Reshaping an antibody Fv against a Bacteroidales nucleotidyltransferase

The surface this antibody covers on its target, a nucleotidyltransferase from Bacteroidales, is built mostly of helices, along with a few connecting loops. It mixes aliphatic and aromatic side chains with charged ones. All the structures and binding outcomes described here come from computation, and none has been measured.

Target sequence: MREPDRDPGRLQDILQAAENIDSFTKGFLPEELSADKLRYYAVVKNVEIIGEAAYMLSLEFKHKYSHIPWNDIIRMRHVLVHGYATVLPEVLWYTALNDVPVLKQQVEEILATL

Starting antibody: VH: QVQLVQSGAEVKKPGSSVKVSCKASGGTSSSPTFSWVRQAPGQGLEWMGWINLSFGATNYAQKFQGRVIITADESSNTAYMELNSLKSEDTAVYYCAKLEGYYSKKSNKIFIFGLAIWGQGTMVTVSS VL: DIVLTQTPLSLPVSLGDQASISCRSSQSVREGFSFSILHWYLQKPGQSPKLLIYKASNRYSGVPDRFSGSGSGTDFTLKISRVEAEDLGVYFCSQLLGILYITFGAGTKLELK

In silico complex, binder last:
């Protein structure tokens, strides 16, 4: 399940989901995104995909790249899947616009070294 | 600037319920989220929960889970906090507050300021 | 859950004094994904709380420059360079935990000697 030889494929899944989020949010104001339920849930799904792929990364990999907040990324997926805090548009858009682009760049840099 | 106006003070008996309203008016709000915070006499601030009006989603502090119900009427931009099974310990001022933030088009980033807009407070007294 | 510990709980001052209030978080304050943001509020007698400092060190609109916030990780400080009468009241630190909840410290009462 968390086998190191599968880590590159999980990173590719993170990268693709981050690209999807960028595509879905580009050119929209947060208010416009909140009014578009289809786009909203598409972004939610891709944040969940990022968290799932991060969960499946090997422990050795996550330790090696510990400057990336893997536990927080995984926790965000847990919240979205289980609905404990609900899906707050403000926090989702903060994640999509502020955090996901940073993660995307970090994953791109790692993949370039593999 | 958005203003939050709350319903008036209430006196309640133990075992009853109270429902406090909070209406946002007078401007454009950057956030559809209302929080409820209470303060017992001479005590600190205690977060109770929030509601997001766009999707009706709620989150409650553990201490109040099962006793608090936060609802909203999006058409009137009004949030409600209902606290059930009242005890004398629930005597407090109950505040609504709104999360405020800023979207920067230049950086394409969101900045969150916290609870920047507060209602005037509603005194709820629970006594026999 | 996160606990915010403020010290001191009471701070007697004379007008014109420098004042310093500490807030310690039981967990590191960090941004990103499950972001955690530290704020400072002032509650004057008989009034609702007002936001002073957001993101540990940024003054909110209309807050005088005699207020400054600093710190990172678990240790945060609010300073008032020259206390004025309008600064008296109770100061709260607060942590916004992204999509989960908000916590407050117990408060520090700034009062005249």
């Amino acid at each position: 399940m968390r086998e190191p030889d599968r880590d590159p494929g999980r990173l590719q899944d993170i990268l693709q989901a981050a690209e999807n989020i960028d595509s879905f949010t580009k050119g929209f104001l947060p208010e416009e995104l909140s009014a578009d339920k289809l786009r909203y849930y598409a972004v939610v799904k891709n944040v969940e995909i990022i968290g799932e792929a991060a969960y499946m990364l090997s422990l050795e990999f996550k330790h090696k790249y510990s400057h990336i907040p893997w536990n927080d990324i995984i926790r965000m997926r847990h919240v979205l899947v289980h609905g404990y805090a609900t899906v707050l548009p403000e926090v989702l858009w903060y994640t999509a616009l502020n955090d996901v682009p940073v993660l995307k760049q970090q994953v791109e840099e790692i993949l370039a070294t593999l | 600037q958005v203003q939050l106006v709350q319903s008036g003070a209430e006196v309640k008996k133990p075992g009853s319920s109270v429902k406090v309203s909070c209406k946002a008016s007078g401007g454009t709000s950057s956030s559809p989220t209302f929080s409820w915070v209470r303060q017992a006499p001479g005590q600190g601030l205690e977060w109770m929960g929030w509601i997001n009006l766009s999707f009706g989603a709620t989150n409650y502090a553990q201490k109040f889970q099962g006793r608090v119900i936060i609802t909203a009427d999006e058409s009137s931009n009004t949030a409600y906090m209902e606290l059930n099974s009242l005890k004398s310990e629930d005597t407090a001022v109950y505040y609504c507050a709104k999360l405020e933030g800023y979207y920067s088009k230049k950086s394409n980033k969101i900045f969150i300021f916290g609870l920047a807009i507060w209602g005037q407070g509603t005194m709820v007294t629970v006594s026999s | 859950d996160i606990v915010l510990t403020q010290t001191p709980l009471s701070l007697p001052v004379s007008l014109g004094d420098q004042a310093s209030i500490s807030c310690r978080s039981s967990q590191s304050v960090r941004e990103g994904f499950s972001f955690s943001i530290l704020h400072w509020y002032l509650q004057k007698p008989g009034q609702s709380p007002k936001l002073l400092i957001y993101k540990a060190s940024n003054r909110y609109s209309g807050v005088p420059d005699r207020f400054s916030g600093s710190g990172s990780g678990t240790d945060f400080t609010l300073k008032i360079s020259r206390v004025e009468a309008e600064d008296l009241g109770v100061y709260f630190c607060s942590q916004l935990l992204g999509i989960l909840y908000i916590t407050f410290g117990a408060g520090t009462k700034l009062e005249l000697k």

Heavy-chain residues carry the prefix H:, light-chain residues carry L:, and target residues have none. Numbering runs sequentially along each chain rather than following an antibody scheme.

In the starting model, CDR-H1 hydrogen bonds to Glu90, CDR-H2 lies against Lys37, Tyr40, Leu88 and Pro89, and CDR-H3 covers Pro30, Trp93, Tyr94 and Leu97. CDR-L1 stretches from Asp72 across to Val91 and Leu103, while CDR-L3 meets Met76 and Val79. Each step makes its replacements in the current lead, the best design so far, and is judged against it.

In this binder, H:A57F is predicted to boost binding. The alanine in CDR-H2 has no lasting contact with the target, whereas the phenylalanine reaches Lys37, Tyr40, Thr86 and Pro89. Its neighbour H:Phe55 also gains contact with Ser34, Ala35 and Asp36. A ring suits the aromatic, proline and lysine carbons here, and probably covers surface that a methyl group leaves open. This design becomes the current lead.

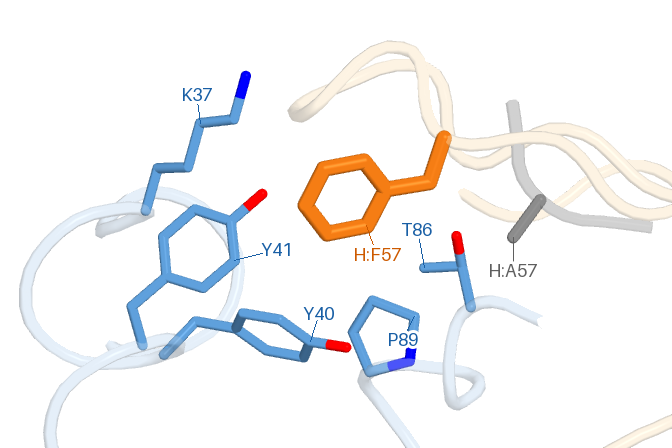
H:A57F beside Lys37, Tyr40, Tyr41, Thr86 and Pro89, with the old side chain in gray, the new one in orange and target residues in blue. Each close-up shows one of several predicted models, with close polar atoms joined by dashes; the text counts only contacts that most of the models share.

In the H:N52Y + L:I99L variant, the modelled hold on the target is essentially unchanged. The CDR-H2 tyrosine keeps the asparagine's contact with Pro89, adds Ser34 and Glu90, and hydrogen bonds to the Ser34 backbone. In CDR-L3, leucine retains Val79 and Val87 but gives up Met76. Gain and loss may cancel, or both may be small. Neither replacement is kept.

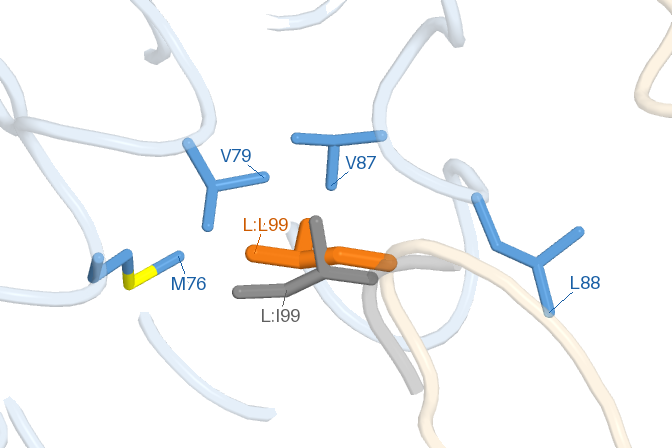
L:I99L with Met76, Val79, Val87 and Leu88.

With L:S34L + L:L97D in place, predicted binding rises. The CDR-L1 serine rests only against Asp72, but the leucine settles among Val47, Met76, Leu80, Val87, Val91, Leu92 and Thr95, and its backbone hydrogen bonds to Thr95. Nearby, L:Arg30 now leans on Arg75 and L:Phe33 on Pro69. Position L:97 in CDR-L3 makes no persistent contact as either leucine or aspartate. Filling a hydrophobic pocket is the natural explanation, though the two replacements are not tested apart. Both pass into the current lead.

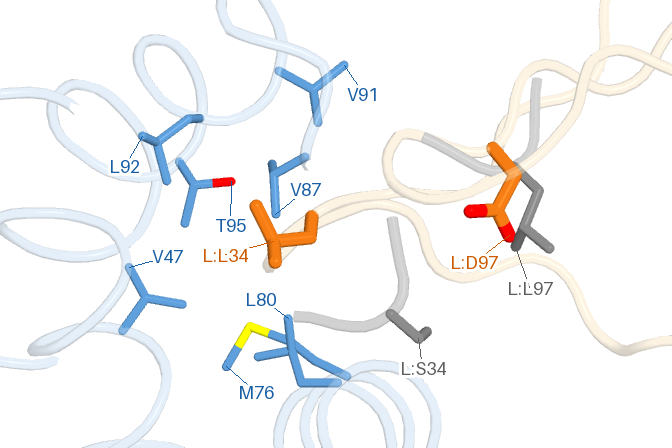
L:S34L + L:L97D with Val47, Met76, Leu80, Val87, Val91, Leu92 and Thr95, the old binder superimposed on the new pose.

The complex bearing H:S31N + H:I110M is predicted to be about as tight as with the current lead. In CDR-H1, asparagine hydrogen bonds to Glu90 just as serine does. The CDR-H3 methionine keeps Trp93, Tyr94 and the backbone bond to Asn98, while trading Pro30 and Leu97 for Glu90. Each replacement preserves the character of its site, which may be why little changes. The lead stays as it is.

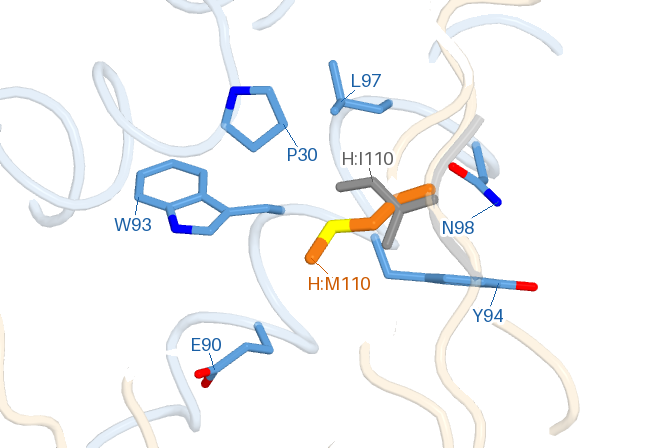
H:I110M with Pro30, Glu90, Trp93, Tyr94, Leu97 and Asn98.

In this binder, H:I112V + L:G98I reduces predicted binding. In CDR-H3, isoleucine lies against Glu90, Val91 and Tyr94, but the shorter valine only grazes Tyr94. The new CDR-L3 isoleucine reaches Met76 and Val91, yet the glycine's backbone hydrogen bond to Leu88 disappears. A branched side chain may prevent that close approach of the main chains. Either loss could be responsible, and the pair is set aside.

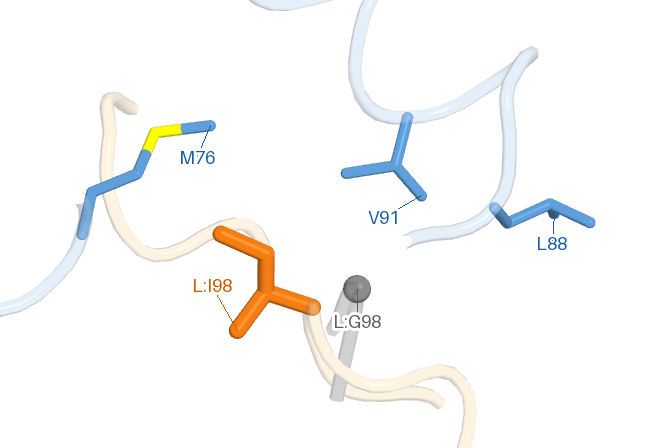
L:G98I with Met76, Leu88 and Val91.

In the H:T33S + H:F57Y variant, the binder's hold is predicted to be weaker. The CDR-H1 serine preserves the hydrogen bonds to Glu90 but, lacking threonine's methyl group, no longer touches Leu88. The tyrosine hydrogen bonds to Tyr41 and contacts Ala85, giving up the phenylalanine's broad seat on Lys37, Tyr40, Tyr41, Thr86 and Pro89. The new polar contact seems poor compensation for the lost packing, although the blame cannot be apportioned. Neither replacement goes forward.

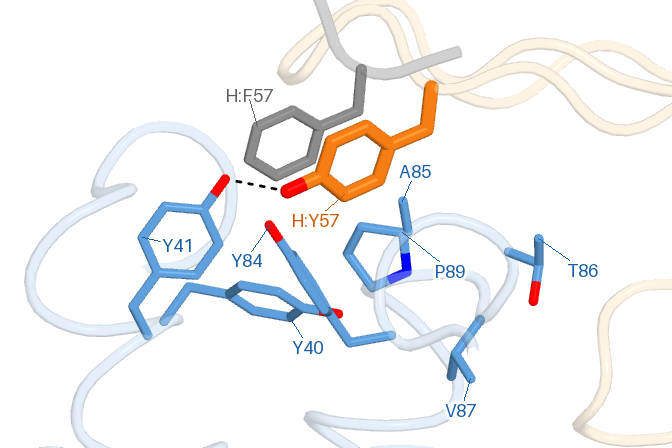
H:F57Y with Tyr40, Tyr41, Tyr84, Ala85, Thr86, Val87 and Pro89.

With H:F55V + L:I99V in place, computed binding rises. Both side chains shrink. H:Phe55 spans Ser34 through Lys37 as well as Tyr40 and Pro89, while valine keeps only Ala35 and Lys37. L:Val99 holds on to Val79 but lets go of Leu80. Elsewhere, H:Trp50 gains Pro89 and the L:Glu31 backbone bonds to Asp72. The contacts do not readily explain the gain, though smaller residues may let the loops settle better. This becomes the current lead.

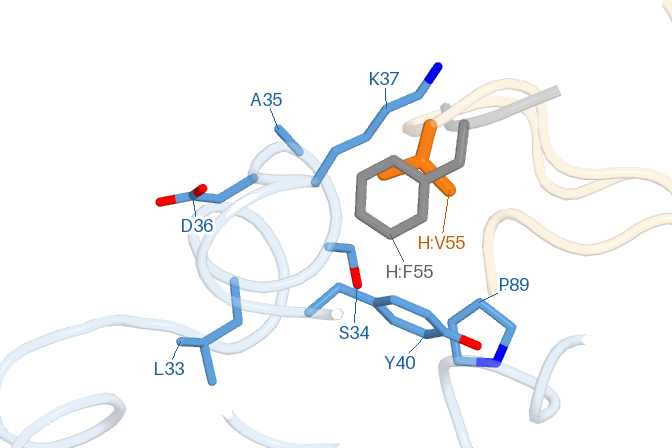
H:F55V with Leu33, Ser34, Ala35, Asp36, Lys37, Tyr40 and Pro89.

The complex bearing L:L34I + L:L100G is predicted to be far looser than with the current lead. Isoleucine no longer occupies the leucine's pocket, touching only Val91 and Tyr94, and its backbone bond moves from Thr95 to Asp99. Branching next to the backbone may be the wrong shape for this opening. In CDR-L3, L:Leu100 merely brushes Val79, and glycine brushes Leu88 and Val91, but the added flexibility could also be costly. The pair is dropped.

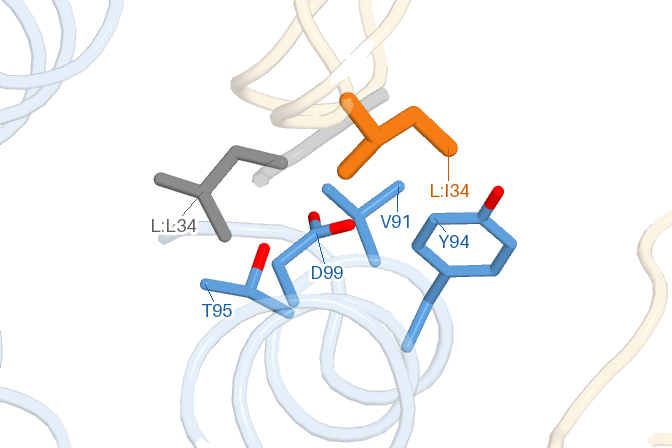
L:L34I with Val91, Tyr94, Thr95 and Asp99, the old binder superimposed on the new pose.

In this binder, L:F33M is predicted to reduce binding sharply. The CDR-L1 phenylalanine sits among Pro69, Ile73, Met76, Asp99 and Leu103. Methionine keeps Ile73 and Asp99, including the backbone hydrogen bond, but exchanges the rest for Thr95 and Val100. As the only replacement, it suggests that hydrophobicity is not enough and that the site prefers a broad, rigid ring. The phenylalanine stays.

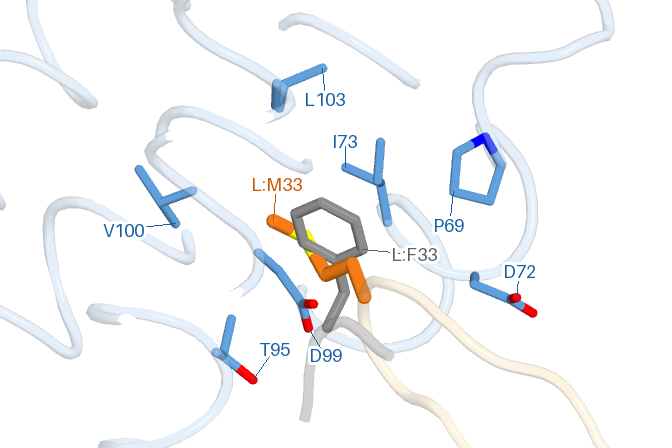
L:F33M with Pro69, Asp72, Ile73, Thr95, Asp99, Val100 and Leu103.

In the L:R30F variant, the modelled hold on the target is weaker. This CDR-L1 arginine lies along Asp72, Arg75 and Met76. Phenylalanine loses Met76, and the adjacent L:Glu31 loses its backbone bond to Asp72. The arginine's salt bridge to Asp72, present at the start, is not seen in the current lead, so its value may lie in a long, flexible side chain suited to a charged rim. Arginine is retained.

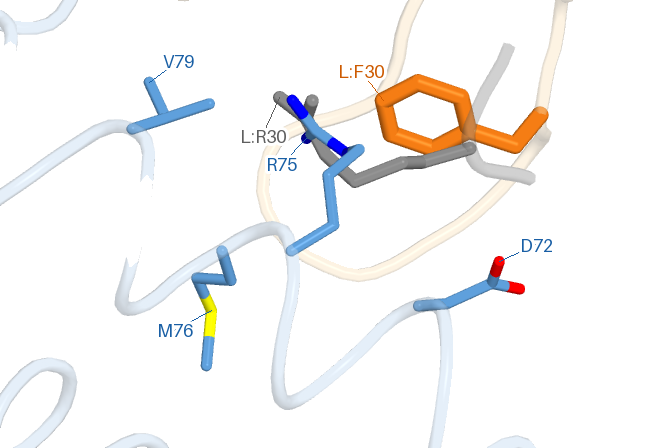
L:R30F with Asp72, Arg75, Met76 and Val79.

With L:F35W in place, predicted binding falls steeply. Both rings contact Val91 and Tyr94 from CDR-L1, so the local contacts do not account for it. Farther off, L:Tyr101 in CDR-L3 loses Ala85 and its hydrogen bond to the Thr86 backbone. The bulkier indole may push neighbouring loops out of position. The lead is unchanged.

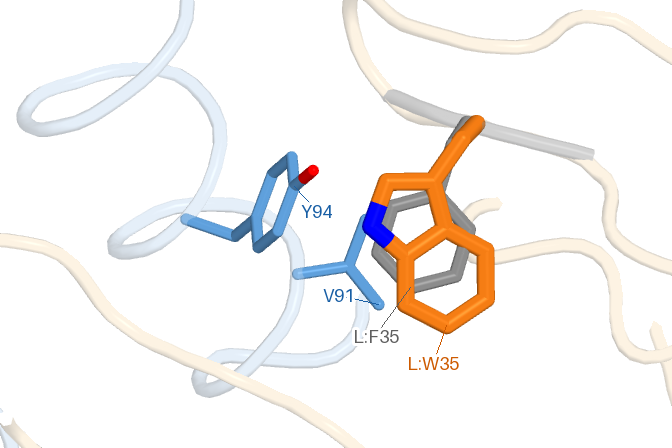
L:F35W with Val91 and Tyr94.

The complex bearing H:I112K + L:L96F is expected to be much looser than with the current lead. H:Ile112 rests on Glu90 and Tyr94, whereas lysine finds no stable partner, even with the glutamate in the area. In CDR-L3, a leucine that skims Leu88 becomes a phenylalanine against Val91, and H:Phe113 gains Glu90 and Val91. As with valine at H:112, lost packing on Tyr94 is a plausible cause, but both variants carry a second replacement. Neither change is adopted.

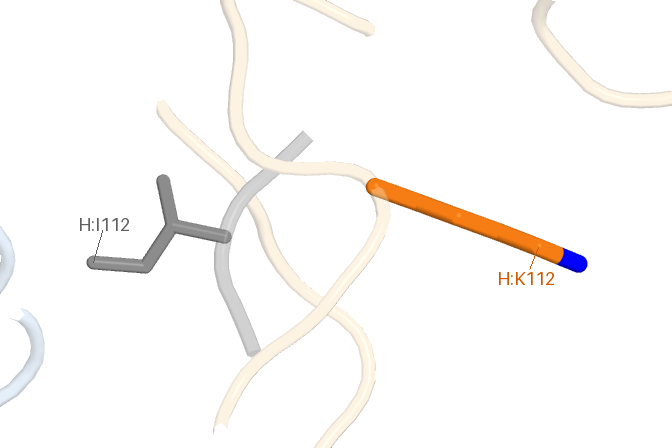
H:I112K, with the old binder superimposed on the new pose and no target residue near enough to draw.

In this binder, H:N59Q + L:V99L greatly reduces predicted binding. The CDR-H2 asparagine only skirts Ala85 and Thr86, and glutamine only Thr86. Leucine adds Val87 to the valine's contact with Val79, while L:Tyr101 loses Ala85 and L:Arg30 leaves Met76 and comes near the like charge of Arg75. Crowding at L:99 is possible, but leucine there was tolerated earlier, in place of isoleucine and in a different background, so the cause remains uncertain. The lead stands.

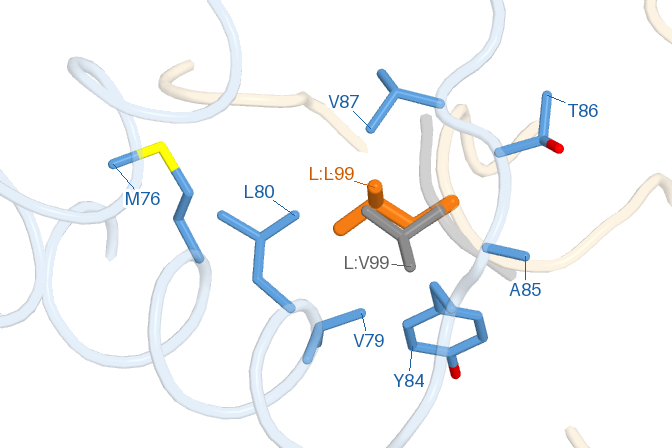
L:V99L with Met76, Val79, Leu80, Tyr84, Ala85, Thr86 and Val87.

In the L:L100D variant, the binder's hold is predicted to be far weaker. Leucine has only a glancing contact with Val79, and aspartate only a glancing one with Arg75, with no salt bridge. CDR-L1 meanwhile loses contacts with Asp72, Arg75 and Met76. Since the variant with glycine here also fares badly, the leucine may support the light-chain loops more than it grips the target. It is kept.

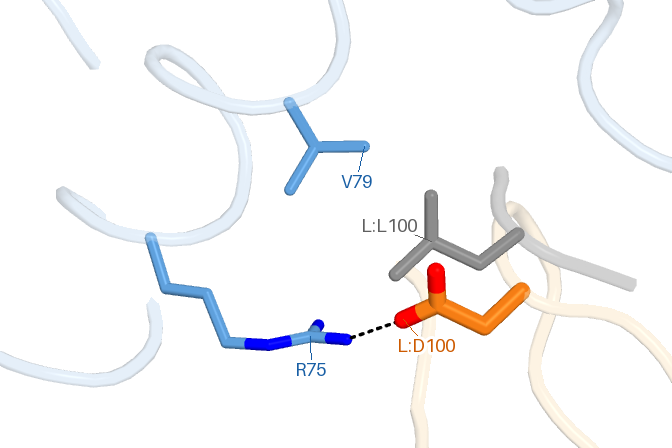
L:L100D with Arg75 and Val79.

The best design overall carries H:F55V + H:A57F + L:S34L + L:L97D + L:I99V. It is predicted to bind far better than the starting antibody, and its interface is modelled with confidence.

Final antibody: VH: QVQLVQSGAEVKKPGSSVKVSCKASGGTSSSPTFSWVRQAPGQGLEWMGWINLSVGFTNYAQKFQGRVIITADESSNTAYMELNSLKSEDTAVYYCAKLEGYYSKKSNKIFIFGLAIWGQGTMVTVSS VL: DIVLTQTPLSLPVSLGDQASISCRSSQSVREGFLFSILHWYLQKPGQSPKLLIYKASNRYSGVPDRFSGSGSGTDFTLKISRVEAEDLGVYFCSQLDGVLYITFGAGTKLELK

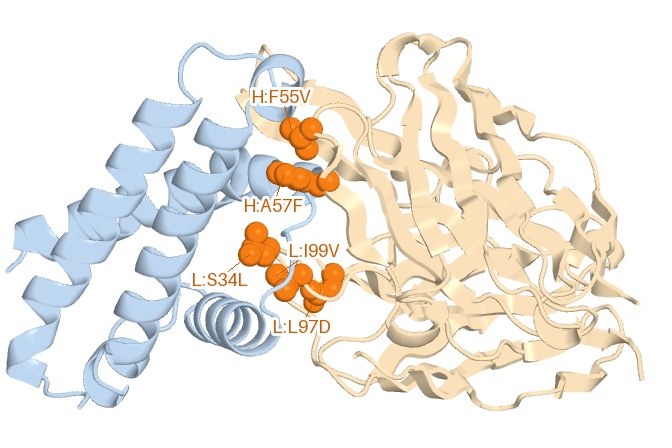
The whole final complex, with the target in pale blue, the binder in pale orange and the side chains that differ from the start as orange spheres.

On this target, the predictions favor well-fitted hydrophobic side chains, above all in CDR-L1: phenylalanine at L:33 against Ile73 and Leu103, leucine at L:34 in the pocket lined by Met76, Leu80, Val87 and Leu92, and phenylalanine at L:35 against Val91 and Tyr94. On the heavy chain they favor phenylalanine at H:57 beside Tyr40 and, less certainly, isoleucine at H:112 on Tyr94, while H:110 appears to accept isoleucine or methionine. Around this core, the preferred design keeps small polar residues at H:31 and H:33 for Glu90, arginine at L:30, glycine at L:98 for the backbone bond to Leu88, leucine at L:100, and valines at H:55 and L:99.

The clearest things to avoid are methionine at L:33, tryptophan at L:35, aspartate at L:100 and phenylalanine at L:30. Isoleucine at L:34 or L:98, tyrosine at H:57 and valine or lysine at H:112 are also suspect, though each appears only alongside another replacement. Extra contacts are no guarantee of tighter predicted binding, and even a residue that hardly reaches the target may be worth preserving.